Editing a minibinder against a Neisseria molybdenum transporter protein

The target is the ATP-binding protein of a molybdenum ABC transporter from Neisseria, and the sequence used here may be just one domain of it.

Target sequence: MKEQTMTPIAALIYRGEGNDELRLLWQAVENWRRQGLRVVGLLNKLDANGNKMRDRTASLTDSREYAIMYDGGCSDDACLLDPHGLAASSEVIREALASPPDILVFNKFGHTESENSGLIEEYAAAVGAGIPVVSLLSEKYLPEWRNFTDGMGTELTGTEDLAAWAAAVAAG

Starting binder: MSPKMKRWVKLALKLFKMFEKKVAELKEIRDKYGSKAAEKAIKQIQEYIRLFKKAFNKKVKKALQ

This is the structural model for those sequences.
């Protein structure tokens, strides 16, 4: 059994493209909702083959889809963020701050957030308010995330970790 | 106050500083260029700050009881 202190700040850590971890997080959201938890946020869509759609996010509140980069796509570690997608993301976070859910899914802490840009203000607001927040996190940004969270973050791998985390922070 | 709560308070104060710095930067842009986008961003971040303070104060008050 893994021994760690569970905090409201969590990241599901992945290597490579994170397709498996994205699928696990979608499944976790569904499971948490079946348990009666109010879960809101944003999360990249999966395509018909179960792979990440890097340019599309879904609102977990109303299932609306938002583009998260400008036409022209995403290079390896750099994506151009779509202003409409950014505005929609801000609205989701503002509503979560006004009416805190049991769990907020903040799609990812990624390249732009590691450089203190993108949706970092939204992330910081949710984290600072003490809302239980979970995000996907590529291992290559783990040092930046650990620094941003001052070591307060809970590092998750796999379905068991997601379930244990939610039980510890949402019950409480 | 527990050590875990003290660490969270330290993190929350760090995040307050980040917001204040961002607002100050945006106000310079608004004042220098008359930017409507900067004005909208200022209002949005100030709303985050208001909600953040409310949640922070409630959590700190509960922890001191």

The site is a mostly helical surface, taking in the target's stretches from Ser90 to Pro100, Glu121 to Gly130, and Asn147 to Met152. The 65-residue minibinder meets it with two helices. At the start, helix 1 lays Leu11, Leu15 and Phe19 against the target, while helix 2 presents Ile45, Tyr48, Leu51, Phe52 and Ala55.

All structures and outcomes are computed, not measured, with each effect judged by comparing how predicted interfaces score. Every variant is made by editing the parent sequence, meaning the best binder design so far.

1. Problem: What does F52S+A55H do in helix 2? Solution: The variant scores far above the starting design. Phe52 rested on the target's Gly128, whereas Ser52 hydrogen-bonds to the target backbone at Ala125 and Ala129. His55 keeps alanine's contact with target Ala129, reaches Pro100 and bonds to the backbone of Leu97. The binder's Trp8 also gains a backbone hydrogen bond to target Val127. A smaller residue at 52 may let the helices settle closer, though this variant cannot divide the credit. Both edits enter the parent sequence.

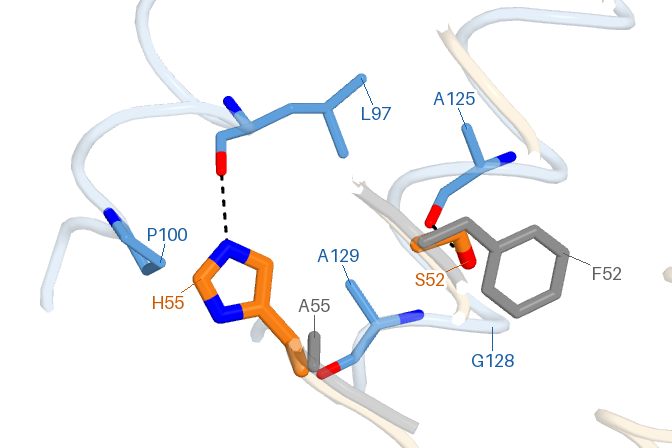
F52S+A55H, with old side chains in gray, new ones in orange, and target Leu97, Pro100, Ala125, Gly128 and Ala129 in blue. The close-ups each come from a single predicted structure, whose polar contacts are dashed; a bond that most other predictions lack is treated as absent in the text.

2. Problem: How does L51E, which adds a negative charge to helix 2, fare? Solution: Predicted affinity decreases. Leu51 sits against the target's Leu97, but glutamate only grazes that residue and Ala98. A carboxylate is probably a poor partner for this nonpolar patch, and leucine stays.

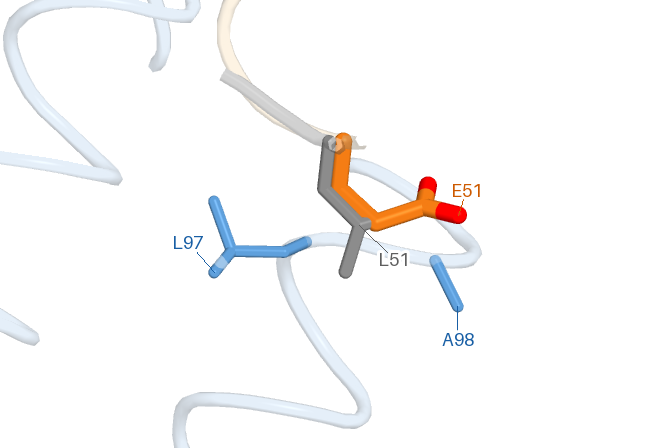
L51E beside target Leu97 and Ala98.

3. Problem: What happens when M18W+Y48W puts a tryptophan in each helix? Solution: The result is a far poorer predicted binder. Position 18 leaves the target's Phe148 for Asn116, Ile120, Glu121 and Ala124. Trp48 loses the tyrosine's hydrogen bonds to target Ser90 and Glu122, along with its packing against Glu121 and Ala125. Either ring may be too bulky, and neither is kept.

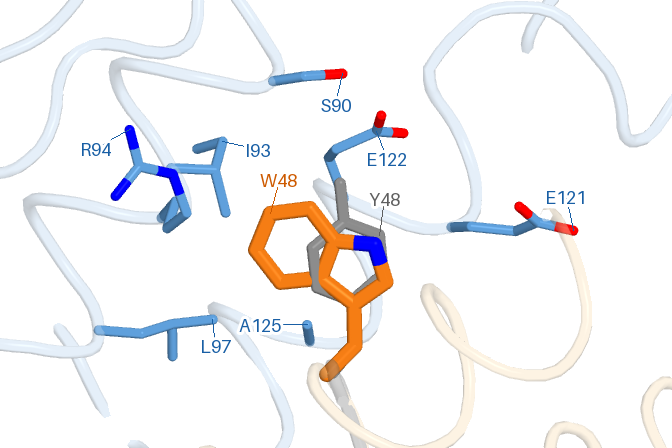
Y48W among target Ser90, Arg94, Leu97, Glu121, Glu122 and Ala125.

4. Problem: What is the effect of L15N in helix 1? Solution: It ranks far lower than the parent sequence. Leu15 nestles among the target's Ala124, Val127 and Phe148. With asparagine, the binder cannot be placed reliably, so there are no new contacts to interpret. A short, polar amide likely fills this hydrophobic spot badly.

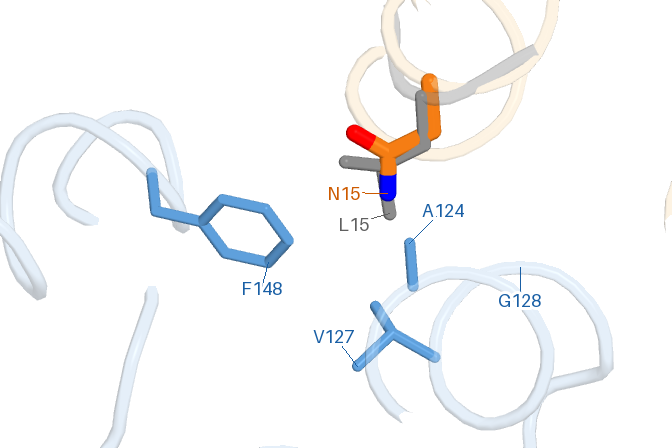
L15N, laid onto the earlier design's pose, with target Ala124, Val127, Gly128 and Phe148.

5. Problem: Where does A12R+Q44Y land? Solution: It scores far below the parent sequence. Ala12 in helix 1 only brushes the target's Gly128, and Gln44 in helix 2 is similarly loose against target Ser90 and Glu122. The variant's binding position is uncertain. Larger side chains may not fit, but the two edits cannot be judged separately here.

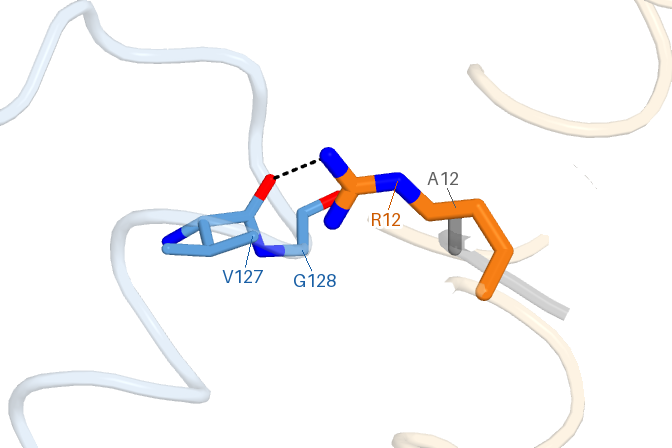
A12R near target Val127 and Gly128.

6. Problem: How does a small polar residue, L51S, compare with leucine? Solution: This variant ranks lower. Serine hardly reaches the target's Leu97, and new contacts from helix 1, including binder Trp8 against target Pro8, do not make up the difference. Together with the glutamate result, this suggests that position 51 needs nonpolar bulk.

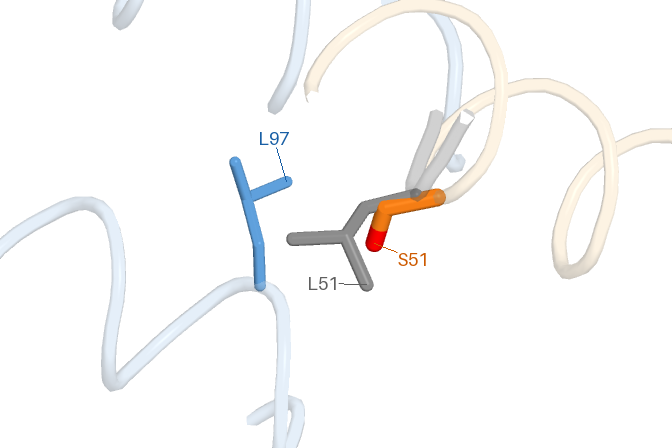
L51S next to target Leu97.

7. Problem: What follows from F16I in helix 1? Solution: Predicted affinity decreases. Phe16 covers the target's Gly128, while isoleucine finds no lasting contact. The binder's Trp8 and Ser52 also lose their backbone hydrogen bonds to target Val127 and Ala125, respectively. Glycine leaves a flat surface that a ring may cover better than a shorter, branched side chain.

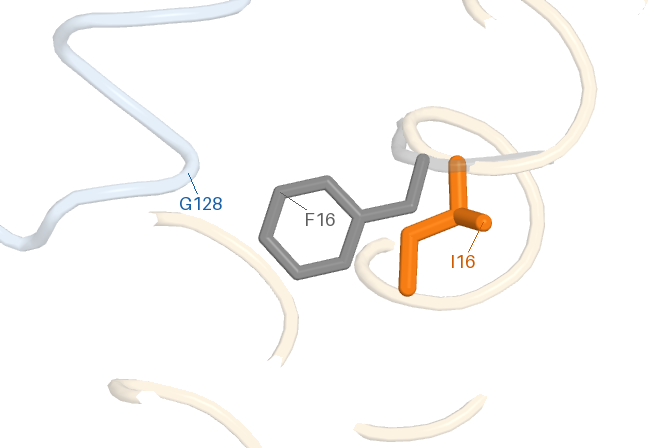
F16I beside target Gly128.

8. Problem: What comes of Y48M, trading a ring for a flexible chain? Solution: The variant is a better predicted binder. Methionine gives up the hydrogen bonds to target Ser90 and Glu122, yet still lies against Arg94, Leu97, Glu121, Glu122 and Ala125. The binder's Leu51 now reaches target Ala98 too. Adaptable packing seems to matter more here than tyrosine's hydroxyl, and Met48 joins the parent sequence.

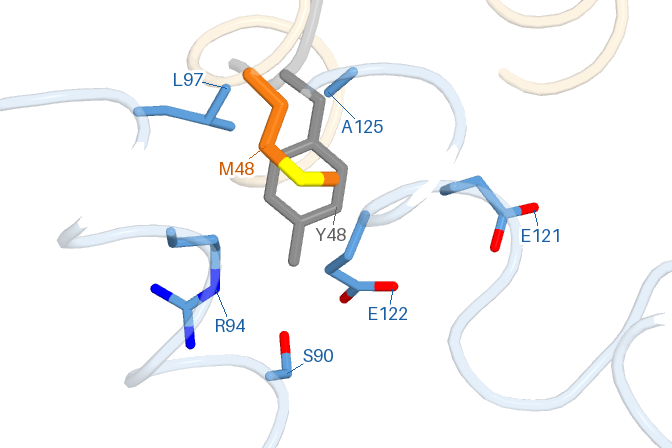
Y48M with target Ser90, Arg94, Leu97, Glu121, Glu122 and Ala125.

9. Problem: How do the neighboring edits L51Y+S52F perform? Solution: They score far below the new parent sequence. Tyr51 touches the same target residues as leucine, Leu97 and Ala98. Phe52 returns to target Gly128 and forfeits serine's backbone hydrogen bonds, while the binder's Leu11 and Phe16 come away from target Val127 and Gly128. Position 52 is the likelier cause, although the tyrosine may contribute.

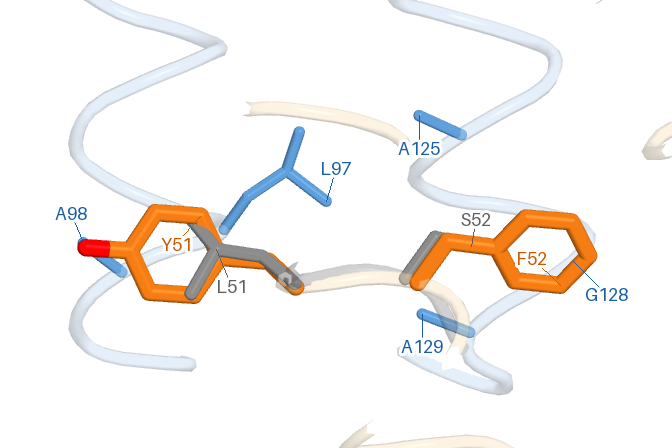
L51Y+S52F against target Leu97, Ala98, Ala125, Gly128 and Ala129.

10. Problem: What does the single edit A12Q do? Solution: Predicted affinity decreases sharply. Alanine makes only glancing contact with the target's Gly128, yet glutamine leaves the complex without a dependable predicted arrangement. As with the arginine variant, the likely explanation is a gap too narrow for a long side chain. A light contact need not mean spare room.

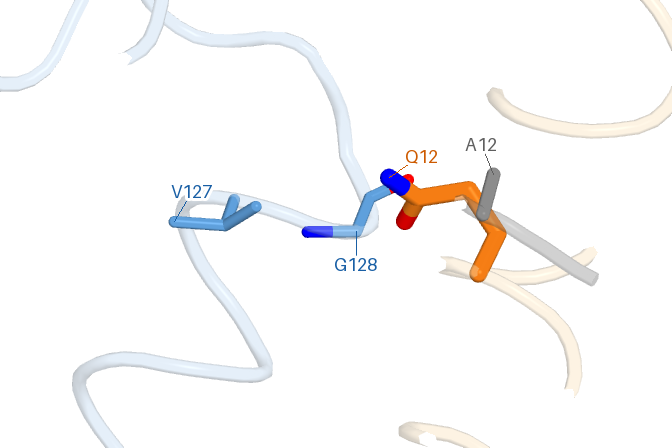
A12Q near target Val127 and Gly128.

11. Problem: How does F56L in helix 2 compare? Solution: It is a poorer predicted binder. Both side chains merely skim the target's Gly128 and Ala129, so the local contacts do not explain the result. The effect may be indirect: the binder's Trp8 gains packing, but its Arg7, Leu11 and Phe16 all lose interactions.

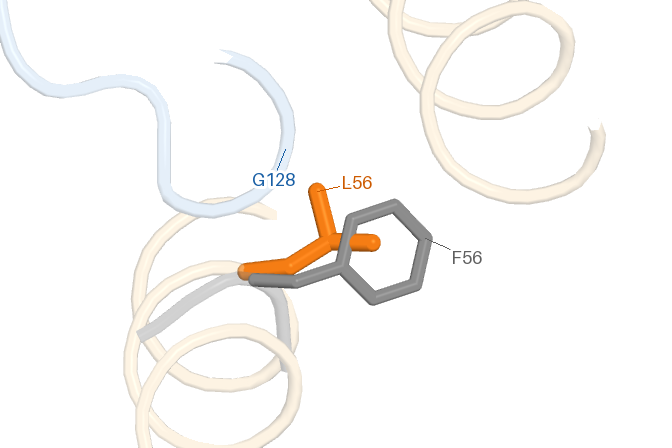
F56L beside target Gly128.

12. Problem: What happens with S52V? Solution: The variant ranks far lower. Valine touches the target's Ala125 and Gly128, but has no hydroxyl to bond with the backbone of Ala125 and Ala129. The binder's Phe16 and Met48 also lose contact with target Gly128 and Ala125, respectively. This edit isolates the value of Ser52, which probably comes from both its small size and its hydrogen bonding.

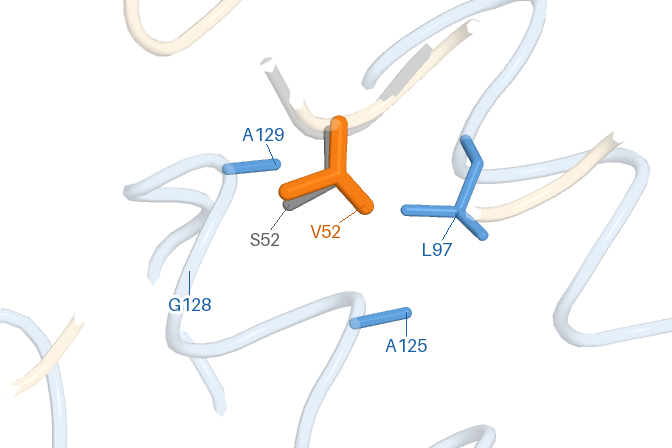
S52V with target Leu97, Ala125, Gly128 and Ala129.

13. Problem: What is the result of K59R, exchanging one positive residue for another? Solution: It scores about level with the parent sequence. From this position in helix 2, either side chain leans on the target's Gly130, which may be why they appear interchangeable. Lysine is retained.

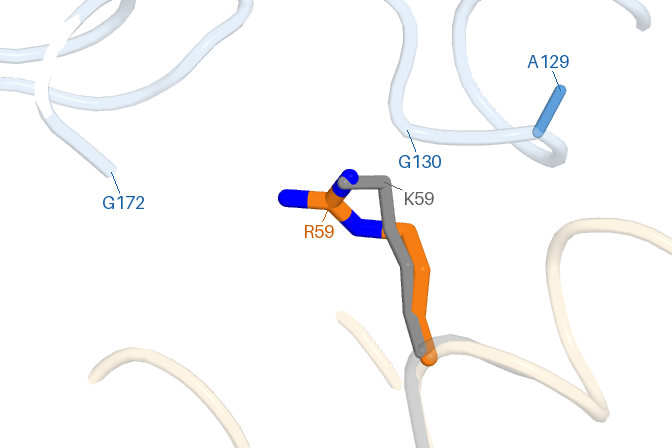
K59R near target Ala129, Gly130 and Gly172.

14. Problem: How does helix 1 respond to L11F+L15R? Solution: This is a much poorer predicted binder. Phe11 keeps most of leucine's target contacts, exchanging Asp150 for Ile9. Arg15 bonds to the backbone of target Phe148 but leaves Ala124 and Val127. The binder's Trp8 and His55 also lose their hydrogen bonds to the target backbone. Added bulk, a charge in a nonpolar patch, or both could be responsible.

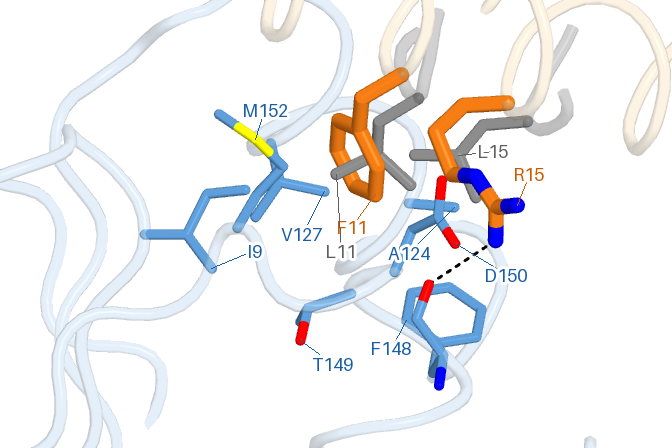
L11F+L15R among target Ile9, Ala124, Val127, Phe148, Thr149, Asp150 and Met152.

15. Problem: Where does L15H rank? Solution: Predicted affinity is essentially unchanged. Histidine loses the target's Val127 but stays against Ala124 and Phe148, adding a hydrogen bond to the Phe148 backbone. Position 15 can therefore accept some polarity, perhaps because a ring fills space that asparagine cannot. The parent sequence keeps leucine.

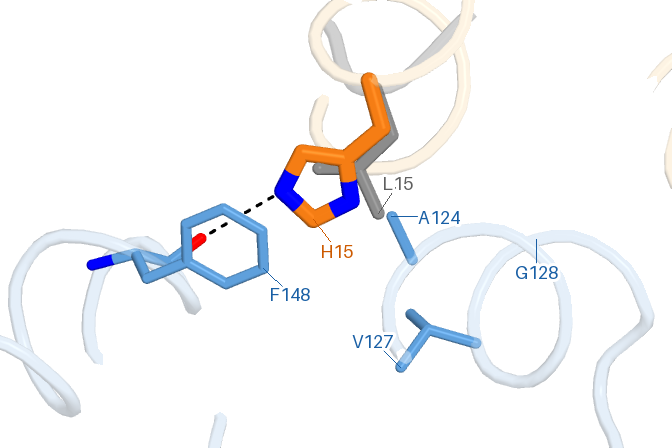
L15H with target Ala124, Val127, Gly128 and Phe148.

16. Problem: What does A41R do in helix 2? Solution: Predicted affinity increases. Ala41 has no consistent contact with the target, whereas arginine forms salt bridges with its Glu121 and Glu122. The binder's Lys22 also settles against target Glu121. A long, positive side chain appears well suited to reaching this acidic pair, and the edit is kept.

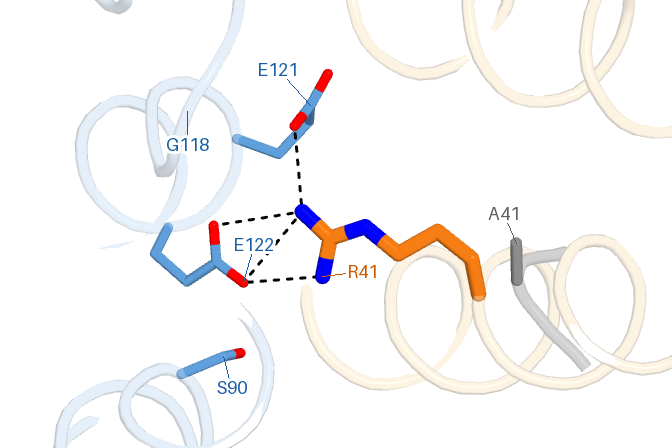
A41R with target Ser90, Gly118, Glu121 and Glu122.

The best design overall carries A41R+Y48M+F52S+A55H. It ranks far higher than the start, and its interface is predicted with confidence.

Final binder: MSPKMKRWVKLALKLFKMFEKKVAELKEIRDKYGSKAAEKRIKQIQEMIRLSKKHFNKKVKKALQ

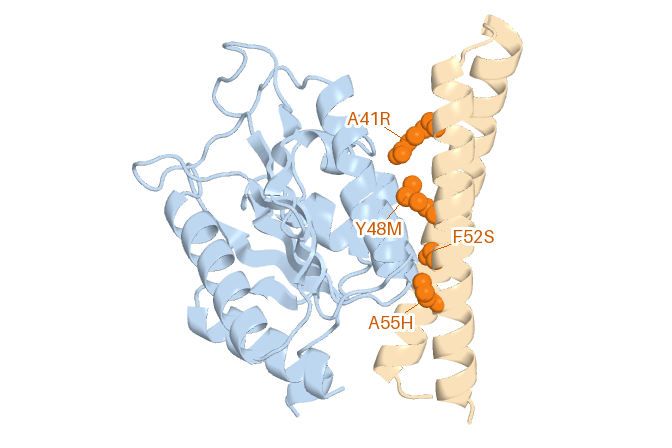
The final complex, with the target in pale blue, the binder in pale orange, and side chains that differ from the start as orange spheres.

For this target, the predictions favor a close, largely nonpolar fit, supported by hydrogen bonds to exposed backbone. On binder helix 2, that means a small hydroxyl-bearing serine at 52 for target Ala125 and Ala129, a flexible methionine at 48, and a leucine at 51 against target Leu97. Arginine at 41 complements the target's Glu121 and Glu122. The binder's His55 adds a backbone bond, though its benefit is never tested alone.

On helix 1, the binder's Trp8, Leu11, Leu15 and Phe19 carry much of the modelled packing. Position 15 favors leucine or histidine against target Ala124 and Phe148, position 16 a phenylalanine over target Gly128, and position 12 a small alanine. The predictions argue against long side chains at 12, asparagine at 15, glutamate or serine at 51, and larger nonpolar residues at 52. They also disfavor replacing the binder's rings at 16 and 56 with branched aliphatic side chains.